# A nanobody against a secreted Lysobacter protein, side chain by side chain

The starting design is a nanobody that sits against a secreted protein from Lysobacter mainly through CDR2, with its other binding loops, CDR1 and CDR3, in support. All structures and binding effects here come from computation rather than experiment.

Target: MRTALLSIATFAAIACAHASEPVAAAVSLDPRFAPIAFLVGSCWRAEFPGGKQADVQCFESLYGGKLVGNWHVVEGSDPVYEGQSIFSWDDANKRVRYHYFTSTGAVSEGYFVQTADGATIPERHVSPDGSVIELESSYLADGKDGYRVVTREKTKDGWVERRNMHYVRTAWRKR

Starting nanobody: DVQLQASGGGSVQAGGSLRLSCVASQNVYNFYLIGWYRQVPGSQRERVALIFEFDILYAGSVEGRFTISRDNAKNSIYLQMNNLKPEDSAVYYCRAFSDGEYWGQGTQVTVSS

Structure prediction before any mutation:
Amino acid sequence: MRTALLSIATFAAIACAHASEPVAAAVSLDPRFAPIAFLVGSCWRAEFPGGKQADVQCFESLYGGKLVGNWHVVEGSDPVYEGQSIFSWDDANKRVRYHYFTSTGAVSEGYFVQTADGATIPERHVSPDGSVIELESSYLADGKDGYRVVTREKTKDGWVERRNMHYVRTAWRKR
Amino acid sequence: DVQLQASGGGSVQAGGSLRLSCVASQNVYNFYLIGWYRQVPGSQRERVALIFEFDILYAGSVEGRFTISRDNAKNSIYLQMNNLKPEDSAVYYCRAFSDGEYWGQGTQVTVSS
């Protein structure tokens, strides 16, 4: 969940990256980040089932748009769960890739594959105990100010859906 | 409503092993956090081993000796405790988070020197 949700939430691509919001200040962003541009400059909030915890994801342009940074926190978690990602352009494979680091010491690496309806986001997650988990998320646009992320884990019995989270745009939160 | 039932405690000599079980009333993936805490009388409960989704965390004092695992078919988590020491003696509790915080009943572990 936190691993899967954080992987999903961190890497859900935008299918509806569109100028639905007036840009009060231009956000400088390399055009090669188009698959995630919808996310940049905003924070997003998704509630867990039951409403007692929520994941807040924030994305910002770095170094004049040459990279994208993300940070997130699970509100209401105990111990507190949070993480950070750096998105970069993978020129050898012509795709957006990311590296994700969690407060538990896990490390993930993934990339964006655009689809007709959004994106698919394969991810290799390394747990603090060294175990490797193969994840794959789907991003689906949900209106002008939201998106949905569905995360699957590869198991011995095939791919199993682990989470289905709905993010909505929320107020910016400085790290 | 979530119910957690811990079991598998007992008495063992130092160097021995025990395996604790915690059975949940629902699929253990419904919890973003599930794991084990322990408490010695007069002290606060302390973290022993936790699963945050796929991330496993151990207290430093048990790392390398204890292993936490899940069996989703049985709605269960386990704590395999090897090379037990007298300082591992405590009441062990399982804990889960989903739409709230839930605790199991404790199971006593006693390690004699």

Numbering runs sequentially along each chain, and residues belong to the nanobody unless marked as the target's. In CDR2, Phe54 rests on the target's strands while Asp55 hydrogen bonds nearby. Each mutant is built from, and compared with, the working design, meaning the best so far.

## CDR2 and the target's strands

Q: Phe52 lies against target Pro79, Tyr81 and Thr104, and Asp55 hydrogen bonds to target Thr104 and His125. What do F52L and D55G do?

A: Predicted affinity is much lower. No reliable pose emerges, so the loss of the ring and the loss of the carboxylate are both suspects.

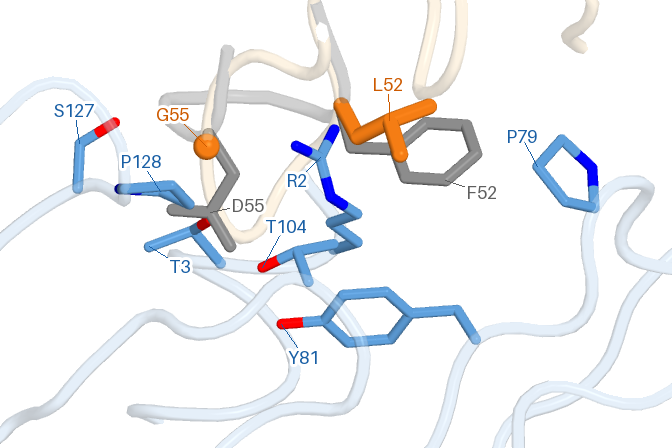
D55G and F52L overlaid on the earlier pose near target Pro79, Tyr81 and Thr104, with old side chains gray, new ones orange and target residues blue. In every panel, a dashed line is a polar contact in that particular model; the description keeps to bonds found in a majority of the models.

Q: Leu33 grazes target Asp78 and Pro79, while Phe54 covers target Ile133, Leu135 and Glu153. How do L33Y and F54K fare?

A: They are expected to hurt. The placement is uncertain, but lysine may suit that partly hydrophobic patch poorly.

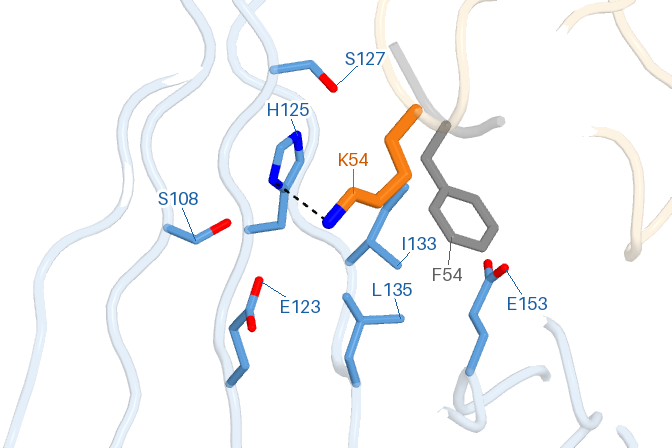
F54K beside target Ile133, Leu135 and Glu153.

## Around target Phe48 and Gln53

Q: Tyr32 contacts target Phe48, Gln53 and Ser77, and Ser98 brushes target Pro49 and Gln53. What about Y32H with S98G?

A: The pair is computed to be favorable and enters the working design. His32 keeps its neighbors, and both it and the Gly98 backbone hydrogen bond to target Gln53. Either bond could contribute, as could Leu33 settling against target Pro79.

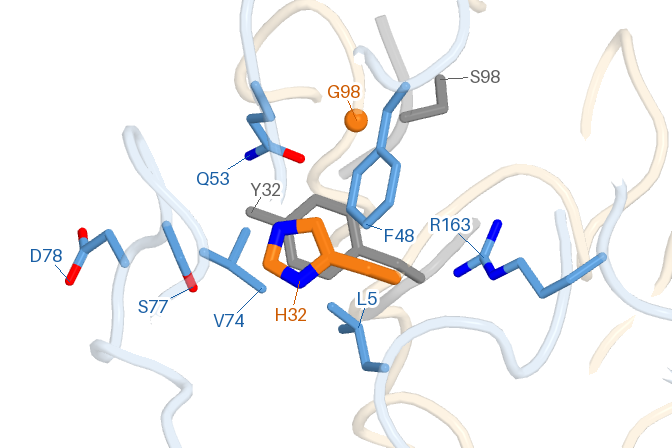
Y32H and S98G near target Phe48, Gln53 and Ser77.

Q: Glu53 now touches target Tyr81 and forms a salt bridge with target Arg163. Leu57 meets target Thr104 and Pro128, and Phe97 lies along target Gly76 to Asp78. What follows from E53Q, L57F and F97E?

A: Predicted affinity is higher, and all three are kept. In a shifted pose, the nanobody's Gln53 contacts target Phe48 and hydrogen bonds to target Arg162 and Arg163. Phe57 meets target Pro79, while Glu97 lies against target Lys52 and bonds to target Gln53. An acid plausibly suits that polar spot, though credit cannot be divided.

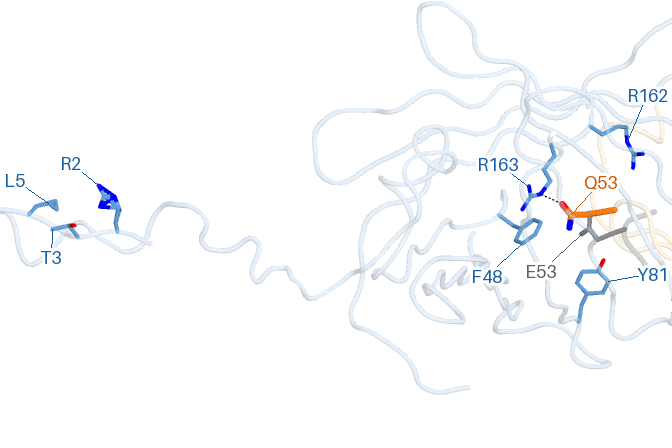
E53Q among target Phe48, Tyr81, Arg162 and Arg163.

Q: His32 touches target Phe48 and Pro49 and bonds to target Gln53, Phe54 rests on target Leu135, Thr151 and Arg162, and Asp99 skims target Pro49 and Gly50. How do H32L, F54Q and D99S compare?

A: They are predicted to diminish binding greatly. The nanobody sits differently, with Leu32 just reaching target His125, Gln54 on target Tyr81 and Ser99 lacking a stable partner. Removing a hydrogen bond and an aromatic anchor together may explain the move.

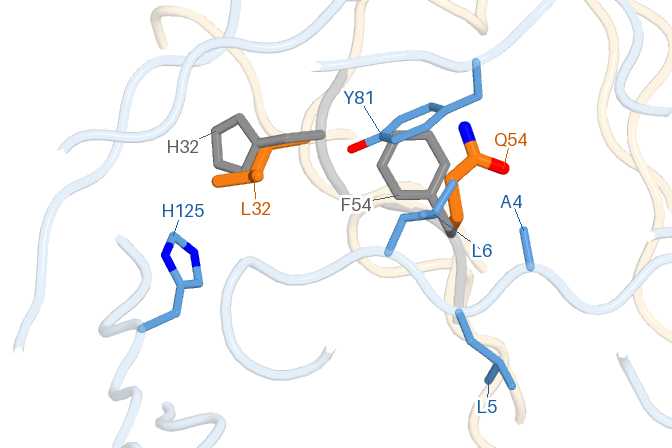
F54Q and H32L near target Tyr81 and His125, with the old binder overlaid on the new pose.

## Target Tyr81 and the flanking contacts

Q: Phe52 now nestles against target Phe48, Val74 and Tyr81, while Asp99 remains at the fringe by target Pro49. What happens with F52L and D99T?

A: The mutant is computed to be strongly unfavorable. It has no dependable pose, as with the earlier F52L mutant, hinting that leucine cannot replace this ring.

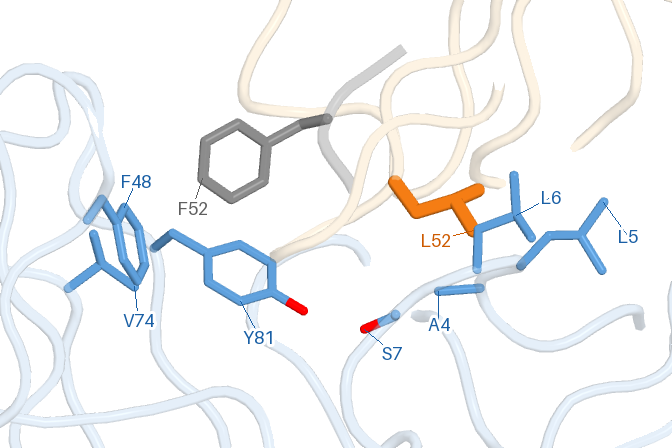
F52L with target Phe48, Val74 and Tyr81.

Q: Asp55 hydrogen bonds to target Tyr81, Thr102, Thr104 and His125, and Glu97 engages target Lys52 and Gln53. What is the effect of D55E and E97Q?

A: Predicted affinity is far lower. With no trustworthy pose, the reason is a guess: glutamate may be too long for aspartate's polar niche.

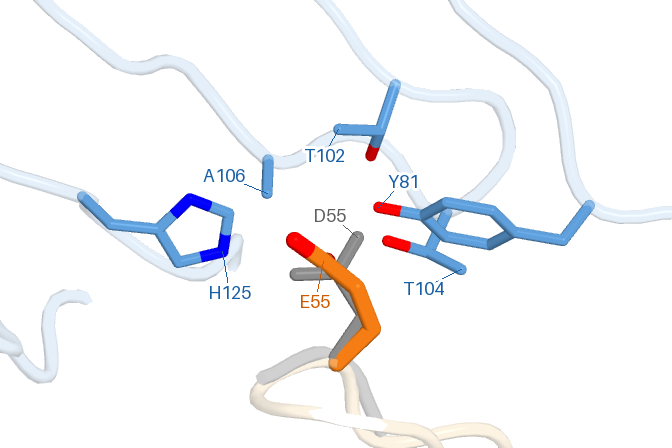
D55E overlaid on the earlier pose, among target Tyr81, Thr102, Thr104 and His125.

Q: Tyr29 leans on target Thr155, Val160 and Arg162. What if the same E97Q comes with Y29H?

A: This is expected to hurt, though less severely. His29 loses target Thr155. Gln97 keeps its contacts, but the salt bridge from Glu101 to target Lys52 disappears. The milder result suggests that D55E drives much of the previous drop.

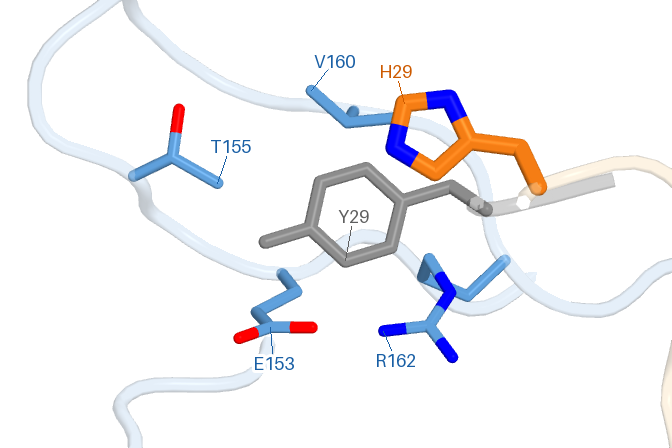
Y29H beside target Thr155, Val160 and Arg162.

## The edge at target Pro49

Q: His32 bonds to target Gln53, Phe54 covers target Leu135, and Gly98 grazes target Pro49 and Gly50. Where do H32R, F54L and G98W lead?

A: They lead to much lower predicted affinity. Arg32 still bonds to target Gln53, Leu54 still touches target Leu135, and Trp98 meets target Pro49. However, the pose shifts, separating Arg47 from target Asp78 and Phe52 from target Phe48, which may outweigh the new contacts.

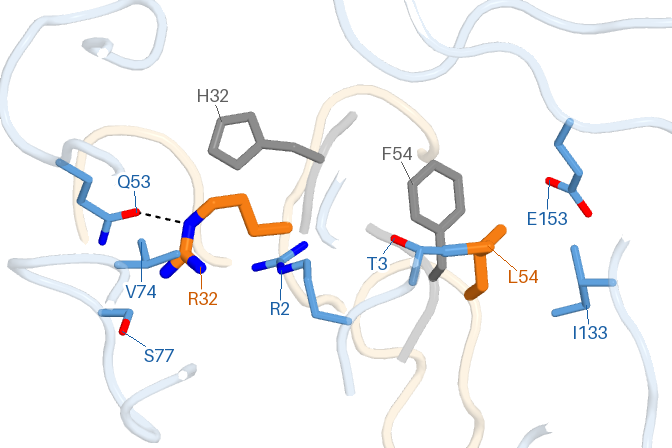
F54L and H32R near target Gln53, Ile133 and Glu153.

Q: Ile56 makes only glancing contact with target Thr104, as does Asp99 with target Pro49 and Gly50. What do I56K and D99E bring?

A: They are predicted to boost binding, and both join the working design. The longer Glu99 rests on target Pro49. Lys56 only brushes target Thr104 and Asp129, though attraction to that acid might contribute.

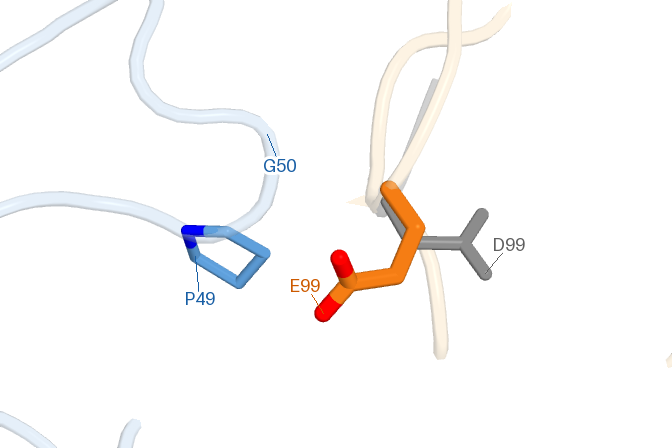
D99E beside target Pro49 and Gly50.

## The CDR2 core and its surroundings

Q: His32 bonds to target Gln53, Phe54 contacts target Leu135, Thr151, Arg162 and Arg163, and Asp55 holds its network around target Thr104. How does the interface take H32Y, F54W and D55H?

A: The trio is expected to hurt badly. Tyr32 and Trp54 find broad contact in a shifted pose, but Tyr32 lacks histidine's hydrogen bond, and His55 trades the network for a bond to the backbone of target Ala4. Bulk seems a poor substitute for polar fit.

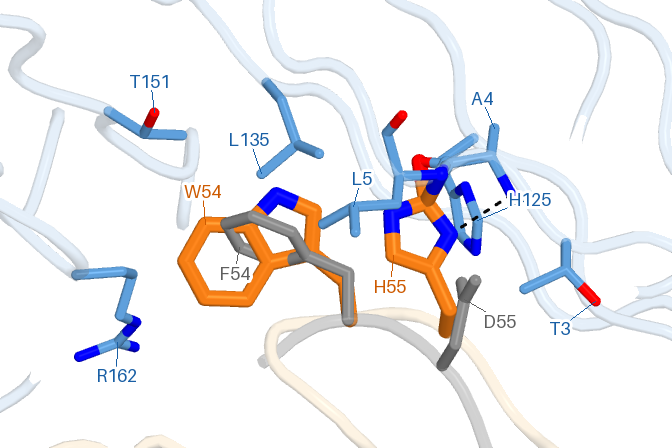
F54W and D55H near target Ala4, His125 and Leu135.

Q: Val28 has no lasting target contact, and Leu50 skims target Asp78 and Pro79. What about V28I and L50K?

A: Predicted affinity is lower. Ile28 stays unengaged, and Lys50 bonds to the backbone of target Asp78. Arg47 loses its salt bridge to that residue, perhaps through competition, and Tyr29 loses target Thr155.

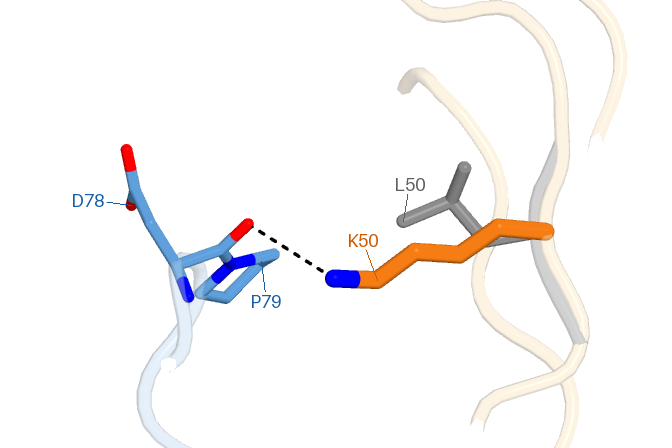
L50K beside target Asp78 and Pro79.

Q: With Tyr29 resting on target Thr155, Val160 and Arg162, how does Y29S combine with that same L50K?

A: The combination is computed to be unfavorable. Lys50 repeats its backbone bond, but Ser29 scarcely reaches the target, probably because it is too small to span tyrosine's surface.

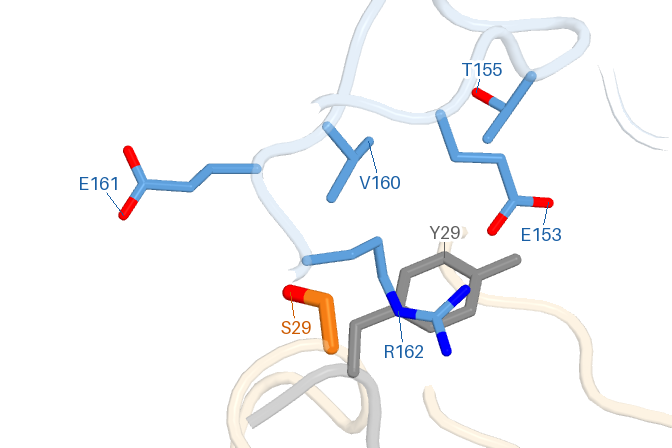
Y29S near target Thr155, Val160 and Arg162.

Q: His32 and Glu97 both hydrogen bond to target Gln53. What results from H32V and E97W?

A: They are predicted to diminish binding sharply. Val32 touches target Phe48 and Trp97 touches target Gln53, but the hydrogen bonds vanish and the pose shifts. Those bonds may help position the loops.

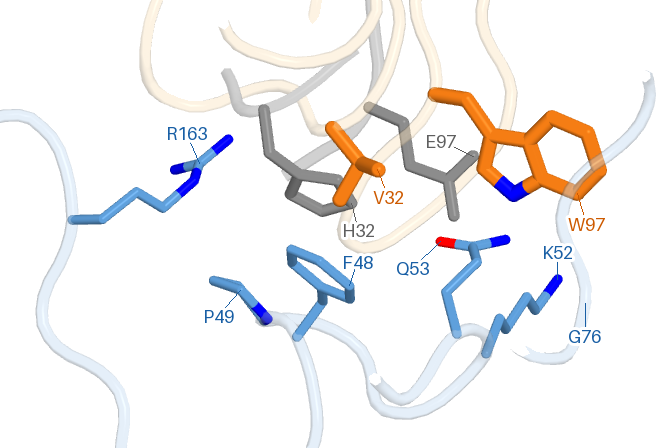
H32V and E97W around target Phe48, Lys52 and Gln53.

Q: Leu50 borders target Asp78, and Asp55 bonds to target Tyr81, Thr102, Thr104 and His125. How do L50K and D55N perform?

A: Predicted affinity is far lower. Lys50 makes its usual bond, while Asn55 stays against target Tyr81 and Thr104 without the hydrogen bonds. Since the other L50K mutants suffer less, this niche probably needs a carboxylate to accept bonds from its hydroxyl groups.

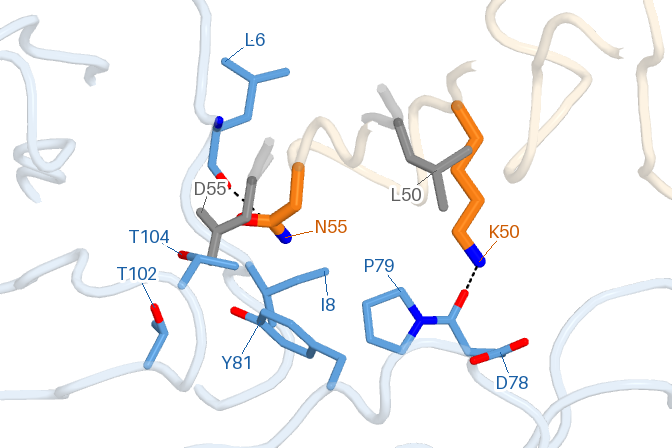
D55N and L50K with target Asp78, Tyr81, Thr102 and Thr104.

Q: Phe54 occupies the patch at target Leu135, next to Asp55 and its bonds around target Thr104. What do F54W and D55L do?

A: They are computed to be highly unfavorable. The nanobody adopts another pose, with Trp54 near target Phe48 and Tyr81 and Leu55 on target Arg163. Leucine's side chain cannot hydrogen bond, which may release the loop.

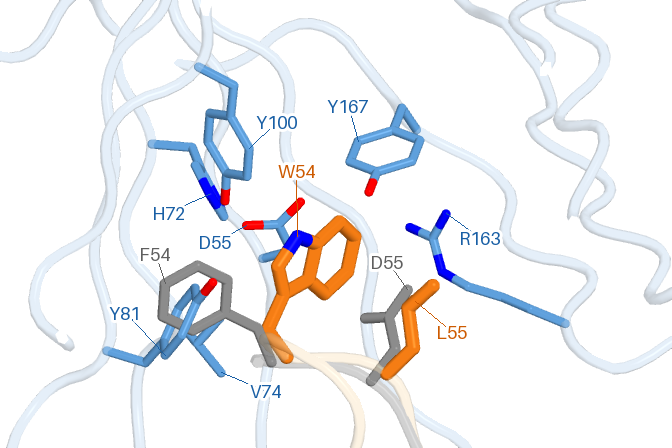
F54W and D55L near target Val74, Tyr81 and Arg163, with the old binder overlaid on the new pose.

Q: Tyr29 and Phe54 both press against target Arg162. What comes of Y29L and F54K?

A: They are expected to hurt greatly. No pose is reliable enough to explain why, though lysine could be repelled by the target's nearby arginines.

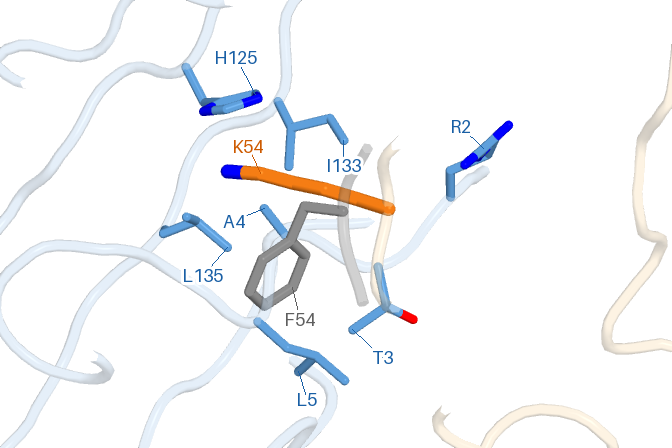
F54K near target His125, Ile133 and Leu135.

## The whole interface

The best design carries Y32H, E53Q, I56K, L57F, F97E, S98G and D99E. Its predicted affinity is far higher than the starting design's, and its interface is modelled with moderate confidence.

Final nanobody: DVQLQASGGGSVQAGGSLRLSCVASQNVYNFHLIGWYRQVPGSQRERVALIFQFDKFYAGSVEGRFTISRDNAKNSIYLQMNNLKPEDSAVYYCRAEGEGEYWGQGTQVTVSS

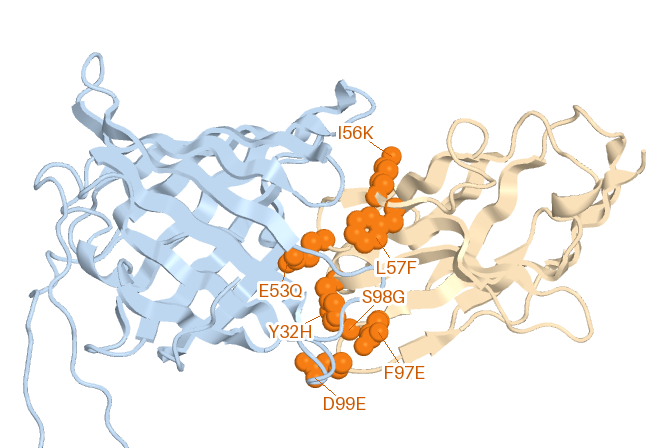
The final complex, with the target pale blue, the binder pale orange and side chains that differ from the start as orange spheres.

The predictions favor a short acid at position 55, bonded to target Tyr81, Thr102, Thr104 and His125. Around it they favor phenylalanines at 52, 54 and 57, and glutamine at 53 facing target Arg163. Tyrosine at 29 covers target Val160 and Arg162, while histidine at 32 and glutamate at 97 bond to target Gln53. At the edges, Arg47 and Glu101 pair with target Asp78 and Lys52 respectively, and Glu99 reaches target Pro49.

Because the substitutions come in groups, each preference is an inference. Still, the predictions argue against lengthening or neutralizing Asp55, replacing the rings at 29, 52 or 54, putting lysine at 50, or swapping the polar side chains at 32 and 97 for hydrophobic ones.